User: How can a binder cover a surface that mixes alanines and methionines with charged side chains, which are costly to strip of water? The target is a Pseudomonas DUF4142 domain-containing protein, and the binder is a 64-residue helical minibinder.

Target: MGISGTRLTSLALGLGMSLTCAAASNTFVDEASSAGMAEIETSKLALQKSSSADVKAFANQMLTDHSAANKELAALAGKLAIKVPDDTALSRNAEKMALKVPDGASFDAAYAKHQVDAHEQTIKLFTEQSRSTAAPSEMAAFASKTLPTLKHHLDMAKKLQAQHQKIN

Starting binder: SEASRTRREILILIWIIEFLKLVLDEEIKNGNGISKDKYDDLIELLTELEKKERELERELERLQ

Predicted complex (target, then binder):
Amino acid sequence: MGISGTRLTSLALGLGMSLTCAAASNTFVDEASSAGMAEIETSKLALQKSSSADVKAFANQMLTDHSAANKELAALAGKLAIKVPDDTALSRNAEKMALKVPDGASFDAAYAKHQVDAHEQTIKLFTEQSRSTAAPSEMAAFASKTLPTLKHHLDMAKKLQAQHQKIN
Amino acid sequence: SEASRTRREILILIWIIEFLKLVLDEEIKNGNGISKDKYDDLIELLTELEKKERELERELERLQ
Repeated sequence: MGISGTRLTSLALGLGMSLTCAAASNTFVDEASSAGMAEIETSKLALQKSSSADVKAFANQMLTDHSAANKELAALAGKLAIKVPDDTALSRNAEKMALKVPDGASFDAAYAKHQVDAHEQTIKLFTEQSRSTAAPSEMAAFASKTLPTLKHHLDMAKKLQAQHQKIN
Repeated sequence: SEASRTRREILILIWIIEFLKLVLDEEIKNGNGISKDKYDDLIELLTELEKKERELERELERLQ
């Protein structure tokens, strides 16, 4: 019994070591890096629009932690031969948001609620990745390592939301 | 890949659209606090992004 003809053909045509995992578009990389970039830009917007000390402190923490996480993810993707395309659309939309999104208490309330919703979704994404046996083990480990930070962010976001959703 | 770039742009647009909807909801709750110009700007931006997001979803289907 040899290796199946289809699998042998794939190995013969190319370098078969994790080629389907490393060279294929990685949905987790797309989803996680996009969420991190959007978080970074949304938090920059919060620094521009908010005059609330707790919102600004939260936004600075998001900038720090998500920039570090996105750098680590990009380096890992590079090691796995997964391309992370440049995204000029985010820069265009950041400028439009800075011009058109109003400041004030409505901004603060919306930002806090969005941070709760976004981190709940991101925690689901990273939890699923951390348990995946189909993904490269390095990606599962990155997701597992990052989850405590995301959960801490969610706790912070819930406190921020409580401060801004009902304040007279 | 072209599909990966398109998927990433879709994801970013969805993030922004959901944020803008929350901003709009909060401005509506504040009643007459927002000027008509800023309200119109926000609606125009949201409409533009939703249209672009749907265009990109159709493009992604063609790439797959």

Reply: It must fit the nonpolar patches while leaving polar groups paired or solvated. All structures and binding effects here are computed and await experimental confirmation.

User: Is Leu11Phe with Trp15Arg and Leu49Phe an upgrade to the binder?

Reply: Yes, a predicted upgrade, and this candidate becomes the current lead. Phe11 keeps the target's Glu31 and Ser34 and adds Ala35. Arg15 trades tryptophan's broad packing for hydrogen bonds to target Gln121 and Thr122. On the second helix, Phe49 reaches target Asn93, Lys96 and Met97, where leucine only grazed Asn93. The rings plausibly fill space better, but no edit earns sole credit.

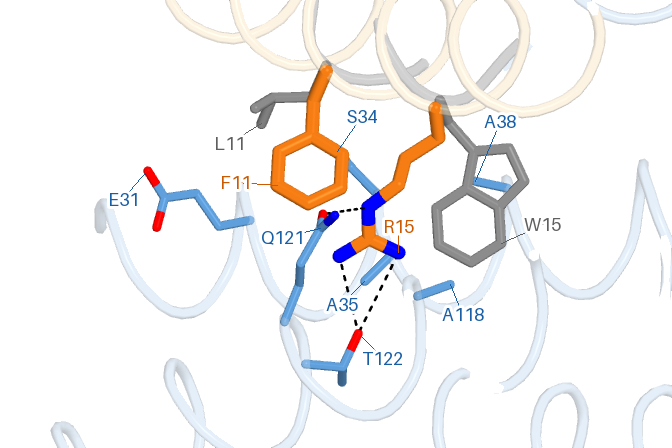
Trp15Arg and Leu11Phe, old side chains gray and new orange, with target residues including Ala35, Gln121 and Thr122 in blue. In every panel, a dashed line is a polar contact in that particular model; some don't hold up in repeat predictions, and the text doesn't count them.

User: Do Glu26Trp, Glu27Arg and Leu45Tyr cost any binding?

Reply: Yes, a large loss is predicted. The glutamates sat against target Ser106, and the leucine against Lys96, Met97 and Lys100. No reliable pose emerges, so the cause is unclear.

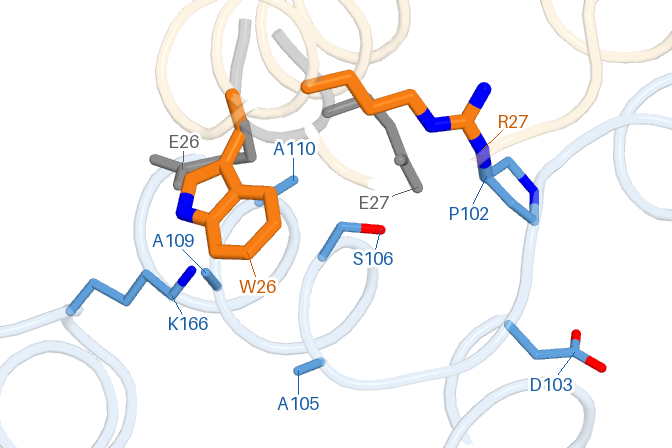
Glu26Trp and Glu27Arg with target Pro102, Ser106 and Ala110.

User: With Arg8Val, Ile16Trp and Glu26Ile, would the complex be more or less stable?

Reply: About equally stable in the prediction, so the lead stays. Val8 loses the salt bridge to target Asp87, while Trp16 extends beyond target Met97 to Glu41, Thr42, Leu45 and Ala94. Gain and loss may cancel.

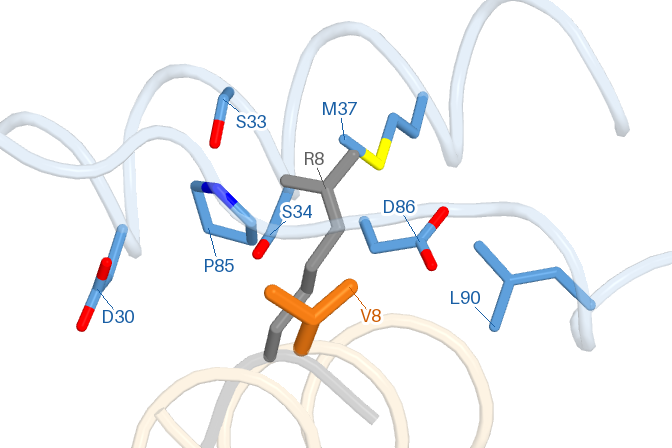
Arg8Val with target Ser33 and Pro85.

User: Would Ser4Arg, Arg5Phe and Glu18Ser make the binder hold on more firmly?

Reply: No, less firmly, as modelled. Position 4 loses its hydrogen bond to target Asp30, and position 5 leaves target Pro85, perhaps loosening the start of the first helix.

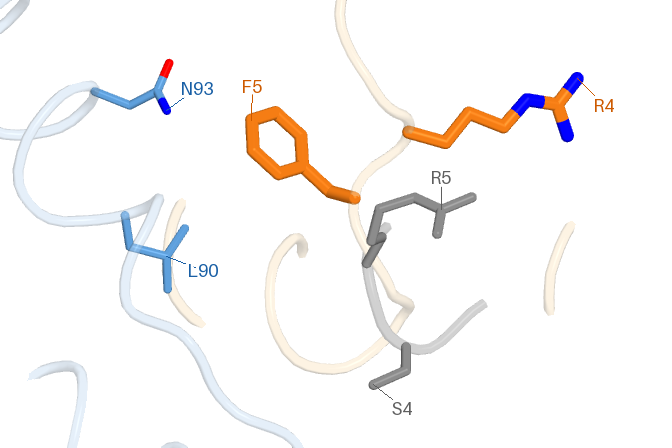
Arg5Phe and Ser4Arg with target Leu90 and Asn93, the old binder laid onto the new pose.

User: Would Ile12Phe with Leu20Met count as affinity-maturing?

Reply: Yes, predicted affinity matures, making this the current lead. Phe12 keeps the target's Met37, Ala38 and Leu90 and adds Glu41, Asn93 and Ala94. Met20 rests on target Met97, whereas leucine only brushed Val101. Fuller packing is the likely reason, though the edits are not separated.

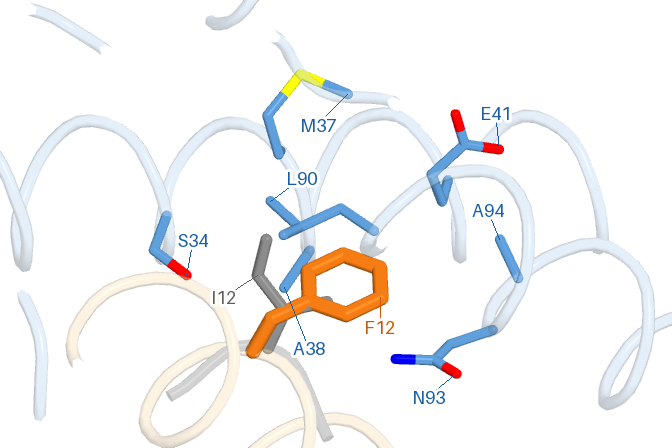
Ile12Phe with target Met37, Leu90 and Ala94.

User: Might Leu22Glu, Glu26Val and Lys38Glu make binding poorer?

Reply: No, similar binding is expected. Glu22 forms a salt bridge with target Lys113 but leaves His114 and nears the like-charged Asp117, possibly an even trade. Val26 keeps the glutamate's packing.

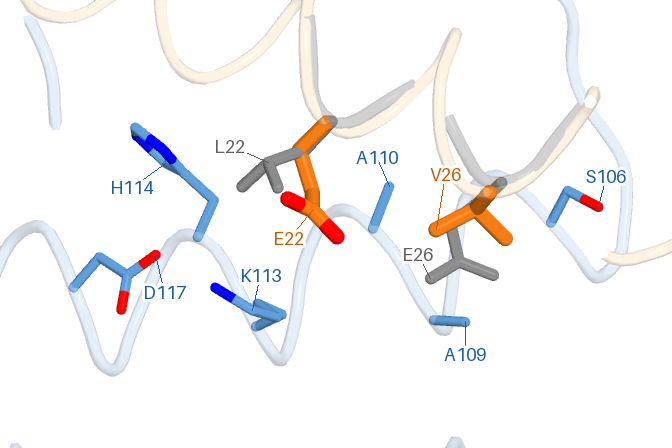
Glu26Val and Leu22Glu with target Ser106, Lys113 and Asp117.

User: Is Ile34Val with Lys38Glu an upgrade?

Reply: No, more of a predicted sidegrade. Either loop residue at 34 touches target Pro102, and neither charge at 38 finds a steady partner.

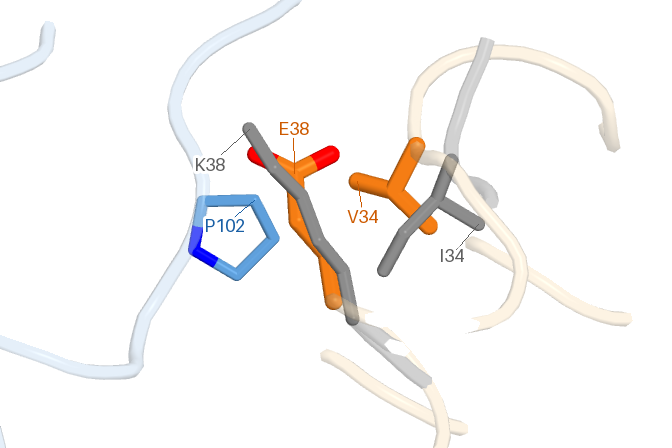
Ile34Val and Lys38Glu with target Pro102.

User: Do Arg5Trp, Arg15Ser and Leu22Trp cost us anything?

Reply: Yes, predicted binding falls sharply. Trp5 gives up the salt bridge to target Asp86, and Ser15 loses the bonds to target Gln121 and Thr122. Trp22 moves from target Ala110 toward Asp117, apparently without compensating.

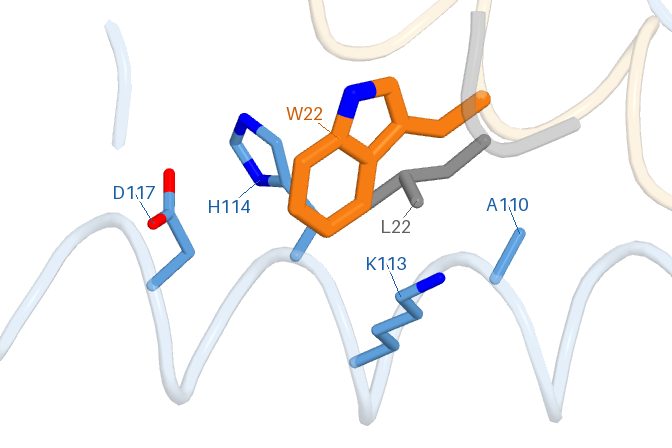
Leu22Trp with target Lys113, His114 and Asp117.

User: Would Arg15Leu, Glu27Lys and Phe49Ile leave the complex more or less stable?

Reply: Far less stable, by prediction. Leucine cannot make arginine's side-chain hydrogen bonds, and isoleucine has less reach than phenylalanine, but without a trustworthy pose these remain guesses at the cause.

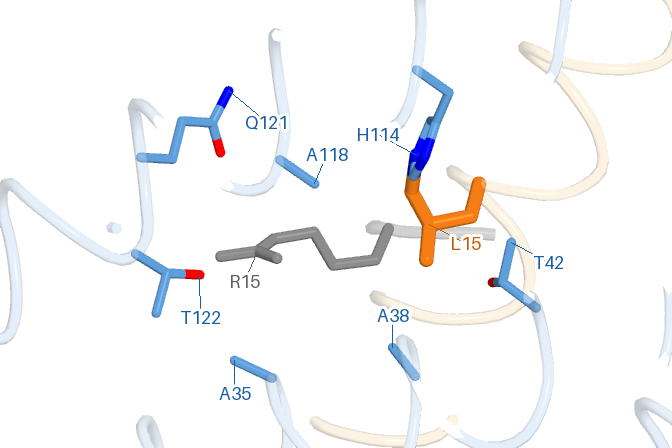
Arg15Leu with target Ala38, Gln121 and Thr122.

User: Would Leu22Glu with Lys36Gln give a firmer hold?

Reply: No, the modelled hold is about as firm as before. Glu22 again swaps contact with target His114 for a salt bridge to Lys113, and position 36 has no steady partner either way.

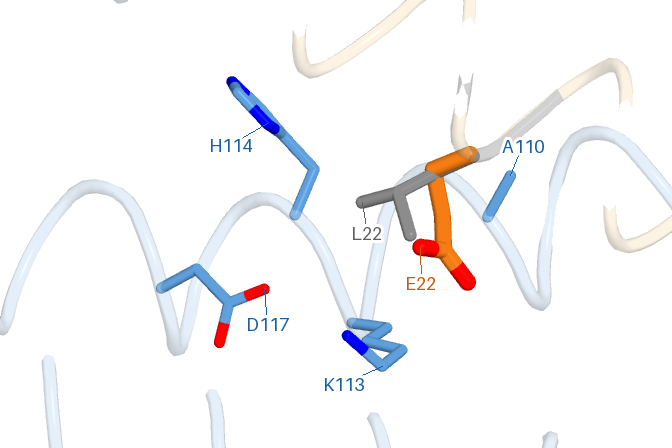
Leu22Glu with target Ala110 and Lys113.

User: Would Phe11Trp, Leu13Glu and Phe49Ile mature affinity?

Reply: No, they erode predicted affinity. Trp11 leaves target Ser34 and Ala35, Glu13 moves from target Asn93 to Leu90, and Ile49 disengages. The whole pose shifts, perhaps because tryptophan is too bulky here.

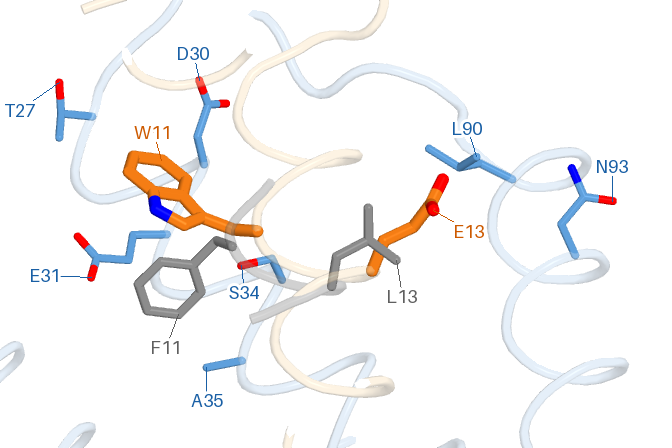
Phe11Trp and Leu13Glu with target Asp30, Glu31 and Leu90.

User: Might a candidate with Arg5Glu, Arg8Lys and Glu26Met bind more poorly?

Reply: No, binding is expected to be similar. Lys8 preserves arginine's bonds to target Ser33 and Asp87, and Met26 keeps the old packing. Glu5 turns a salt bridge with target Asp86 into a like-charge encounter, suggesting that bridge is dispensable.

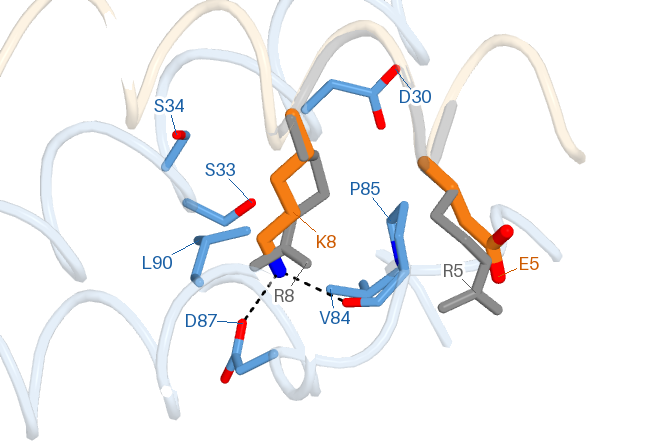
Arg8Lys and Arg5Glu with target Ser33, Pro85 and Asp87.

User: Are Ser4Met, Glu9Gln and Ile16Leu an upgrade?

Reply: No, a large predicted downgrade. Met4 and Gln9 lose hydrogen bonds to target Asp30 and Asn93 respectively, while Leu16 still touches target Met97. The unedited binder Arg5 also loses its partners, suggesting that this end of the helix sits less well.

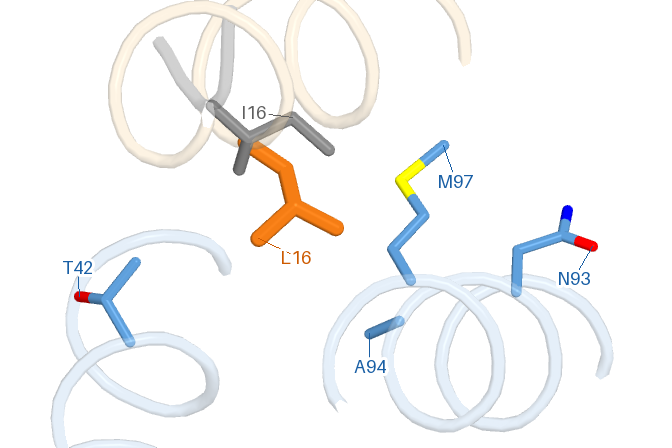
Ile16Leu with target Asn93, Ala94 and Met97.

User: Does Leu13Met with Glu18Ile cost any binding?

Reply: No cost; predicted binding holds. Met13 meets target Asn93 as leucine did. Binder positions 18 and 15 both lose hydrogen bonds to target Gln121, so those seem optional.

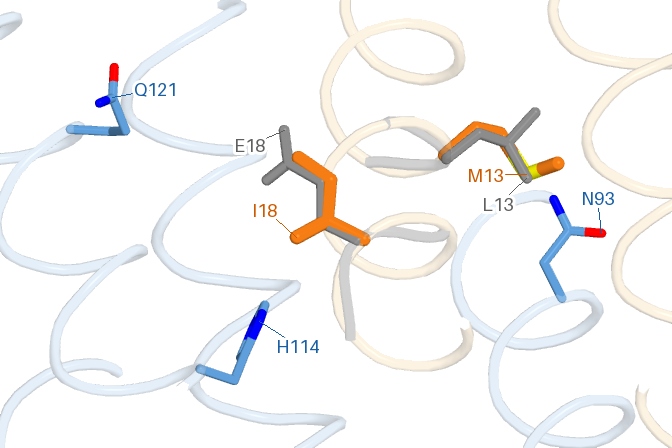
Glu18Ile and Leu13Met with target Asn93, His114 and Gln121.

User: If Ser1Thr, Arg8Ile and Leu42Lys go in, is the complex more or less stable?

Reply: Much less stable, as computed. Ile8 still lies against target Pro85 but loses the bonds to Ser33 and Asp87. Lys42 leaves target Val101 and puts positive charge beside Lys100. Either change could be responsible.

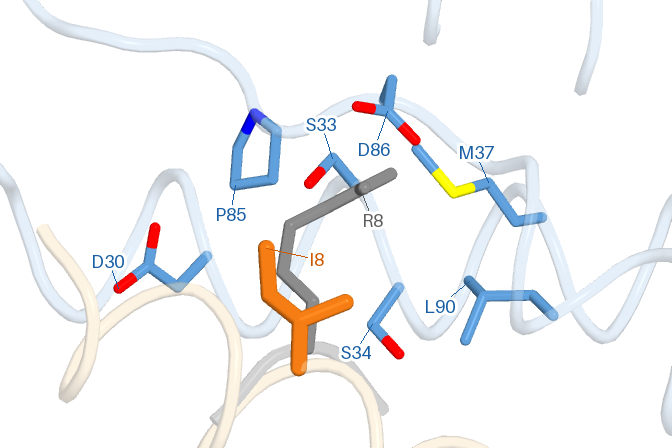
Arg8Ile with target Asp30, Pro85 and Leu90.

User: With Arg8Ile, Glu27Tyr and Leu42Pro, would the binder grip more firmly?

Reply: No, the predicted grip is far weaker. Ile8 again lacks arginine's polar network, and Tyr27 moves from target Ser106 to Pro102. Pro42 loses target Lys100 and Val101 and may distort the binder's second helix.

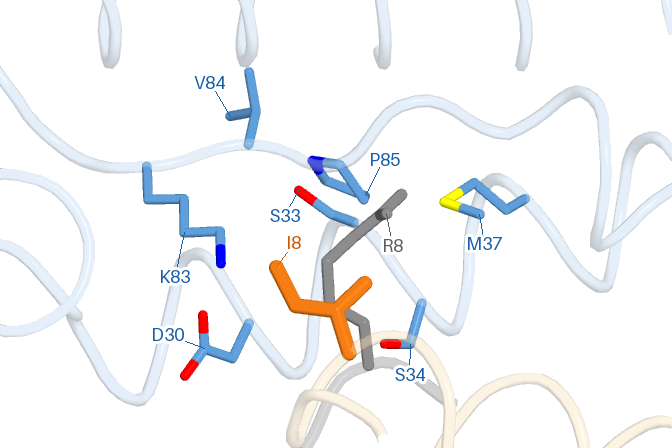
Arg8Ile with target Asp30, Ser34 and Pro85.

User: Is Arg15Tyr with Met20Ile affinity-maturing?

Reply: No, computed affinity stays flat. Tyr15 exchanges hydrogen bonds to target Gln121 and Thr122 for one to Glu39, plus packing against Thr42, His114 and Ala118, apparently a comparable solution. Ile20 keeps target Met97.

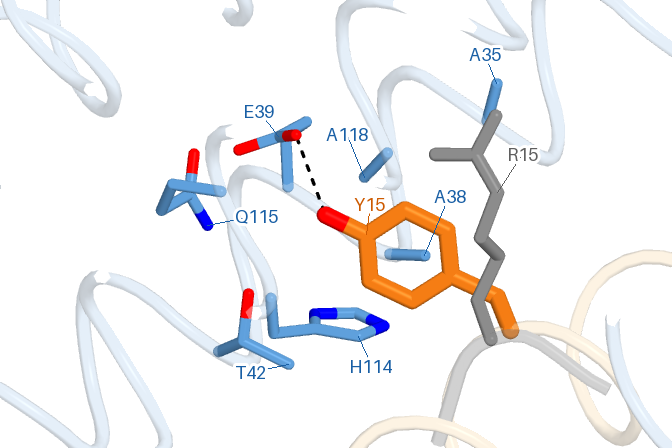
Arg15Tyr with target Glu39, Thr42 and His114.

User: Might Ile16Val, Phe19Leu and Ile34Val weaken binding?

Reply: No, similar binding is predicted. Leu19 keeps target Thr42, Ala110 and His114 but loses Met97, Phe107 and Tyr111, and both valines shed contacts too. The contacts do not explain this tolerance.

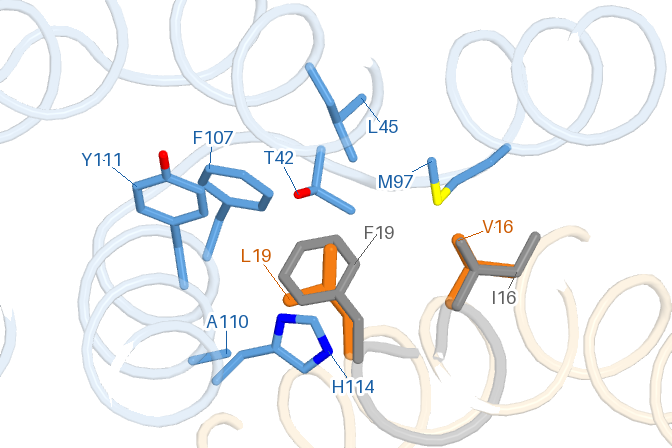
Phe19Leu and Ile16Val with target Met97, Phe107 and His114.

User: Which candidate comes out best overall?

Reply: The predictions favor the lead carrying Leu11Phe, Trp15Arg and Leu49Phe, followed by Ile12Phe and Leu20Met. No other edits are carried forward.

Final binder: SEASRTRREIFFLIRIIEFMKLVLDEEIKNGNGISKDKYDDLIELLTEFEKKERELERELERLQ

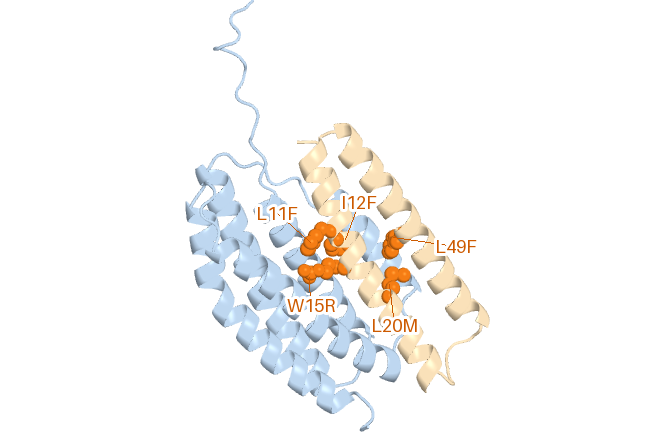
The final complex, target pale blue and binder pale orange, with side chains that differ from the start as orange spheres.

User: What does this target want from a binder?

Reply: The predictions favor a first helix with a nonpolar middle: phenylalanines at binder positions 11 and 12, and hydrophobic residues of more flexible size at 16, 19 and 20. Position 15 seems to suit a large hydrogen-bonding side chain such as arginine or tyrosine. Near the helix's start, they favor Ser4 bonding to target Asp30 and arginine or lysine at 8 facing target Asp87, although valine there is tolerated in a candidate carrying Trp16. The second helix adds packing through Leu42 and Phe49, while positions 22 and 26 accept charged or nonpolar residues.

They disfavor candidates with bulky residues at binder position 4, isoleucine at 8 or 49, serine or leucine at 15, lysine or proline at 42, or a replacement for Glu27. Each of these comes with other edits, so individual blame remains an inference.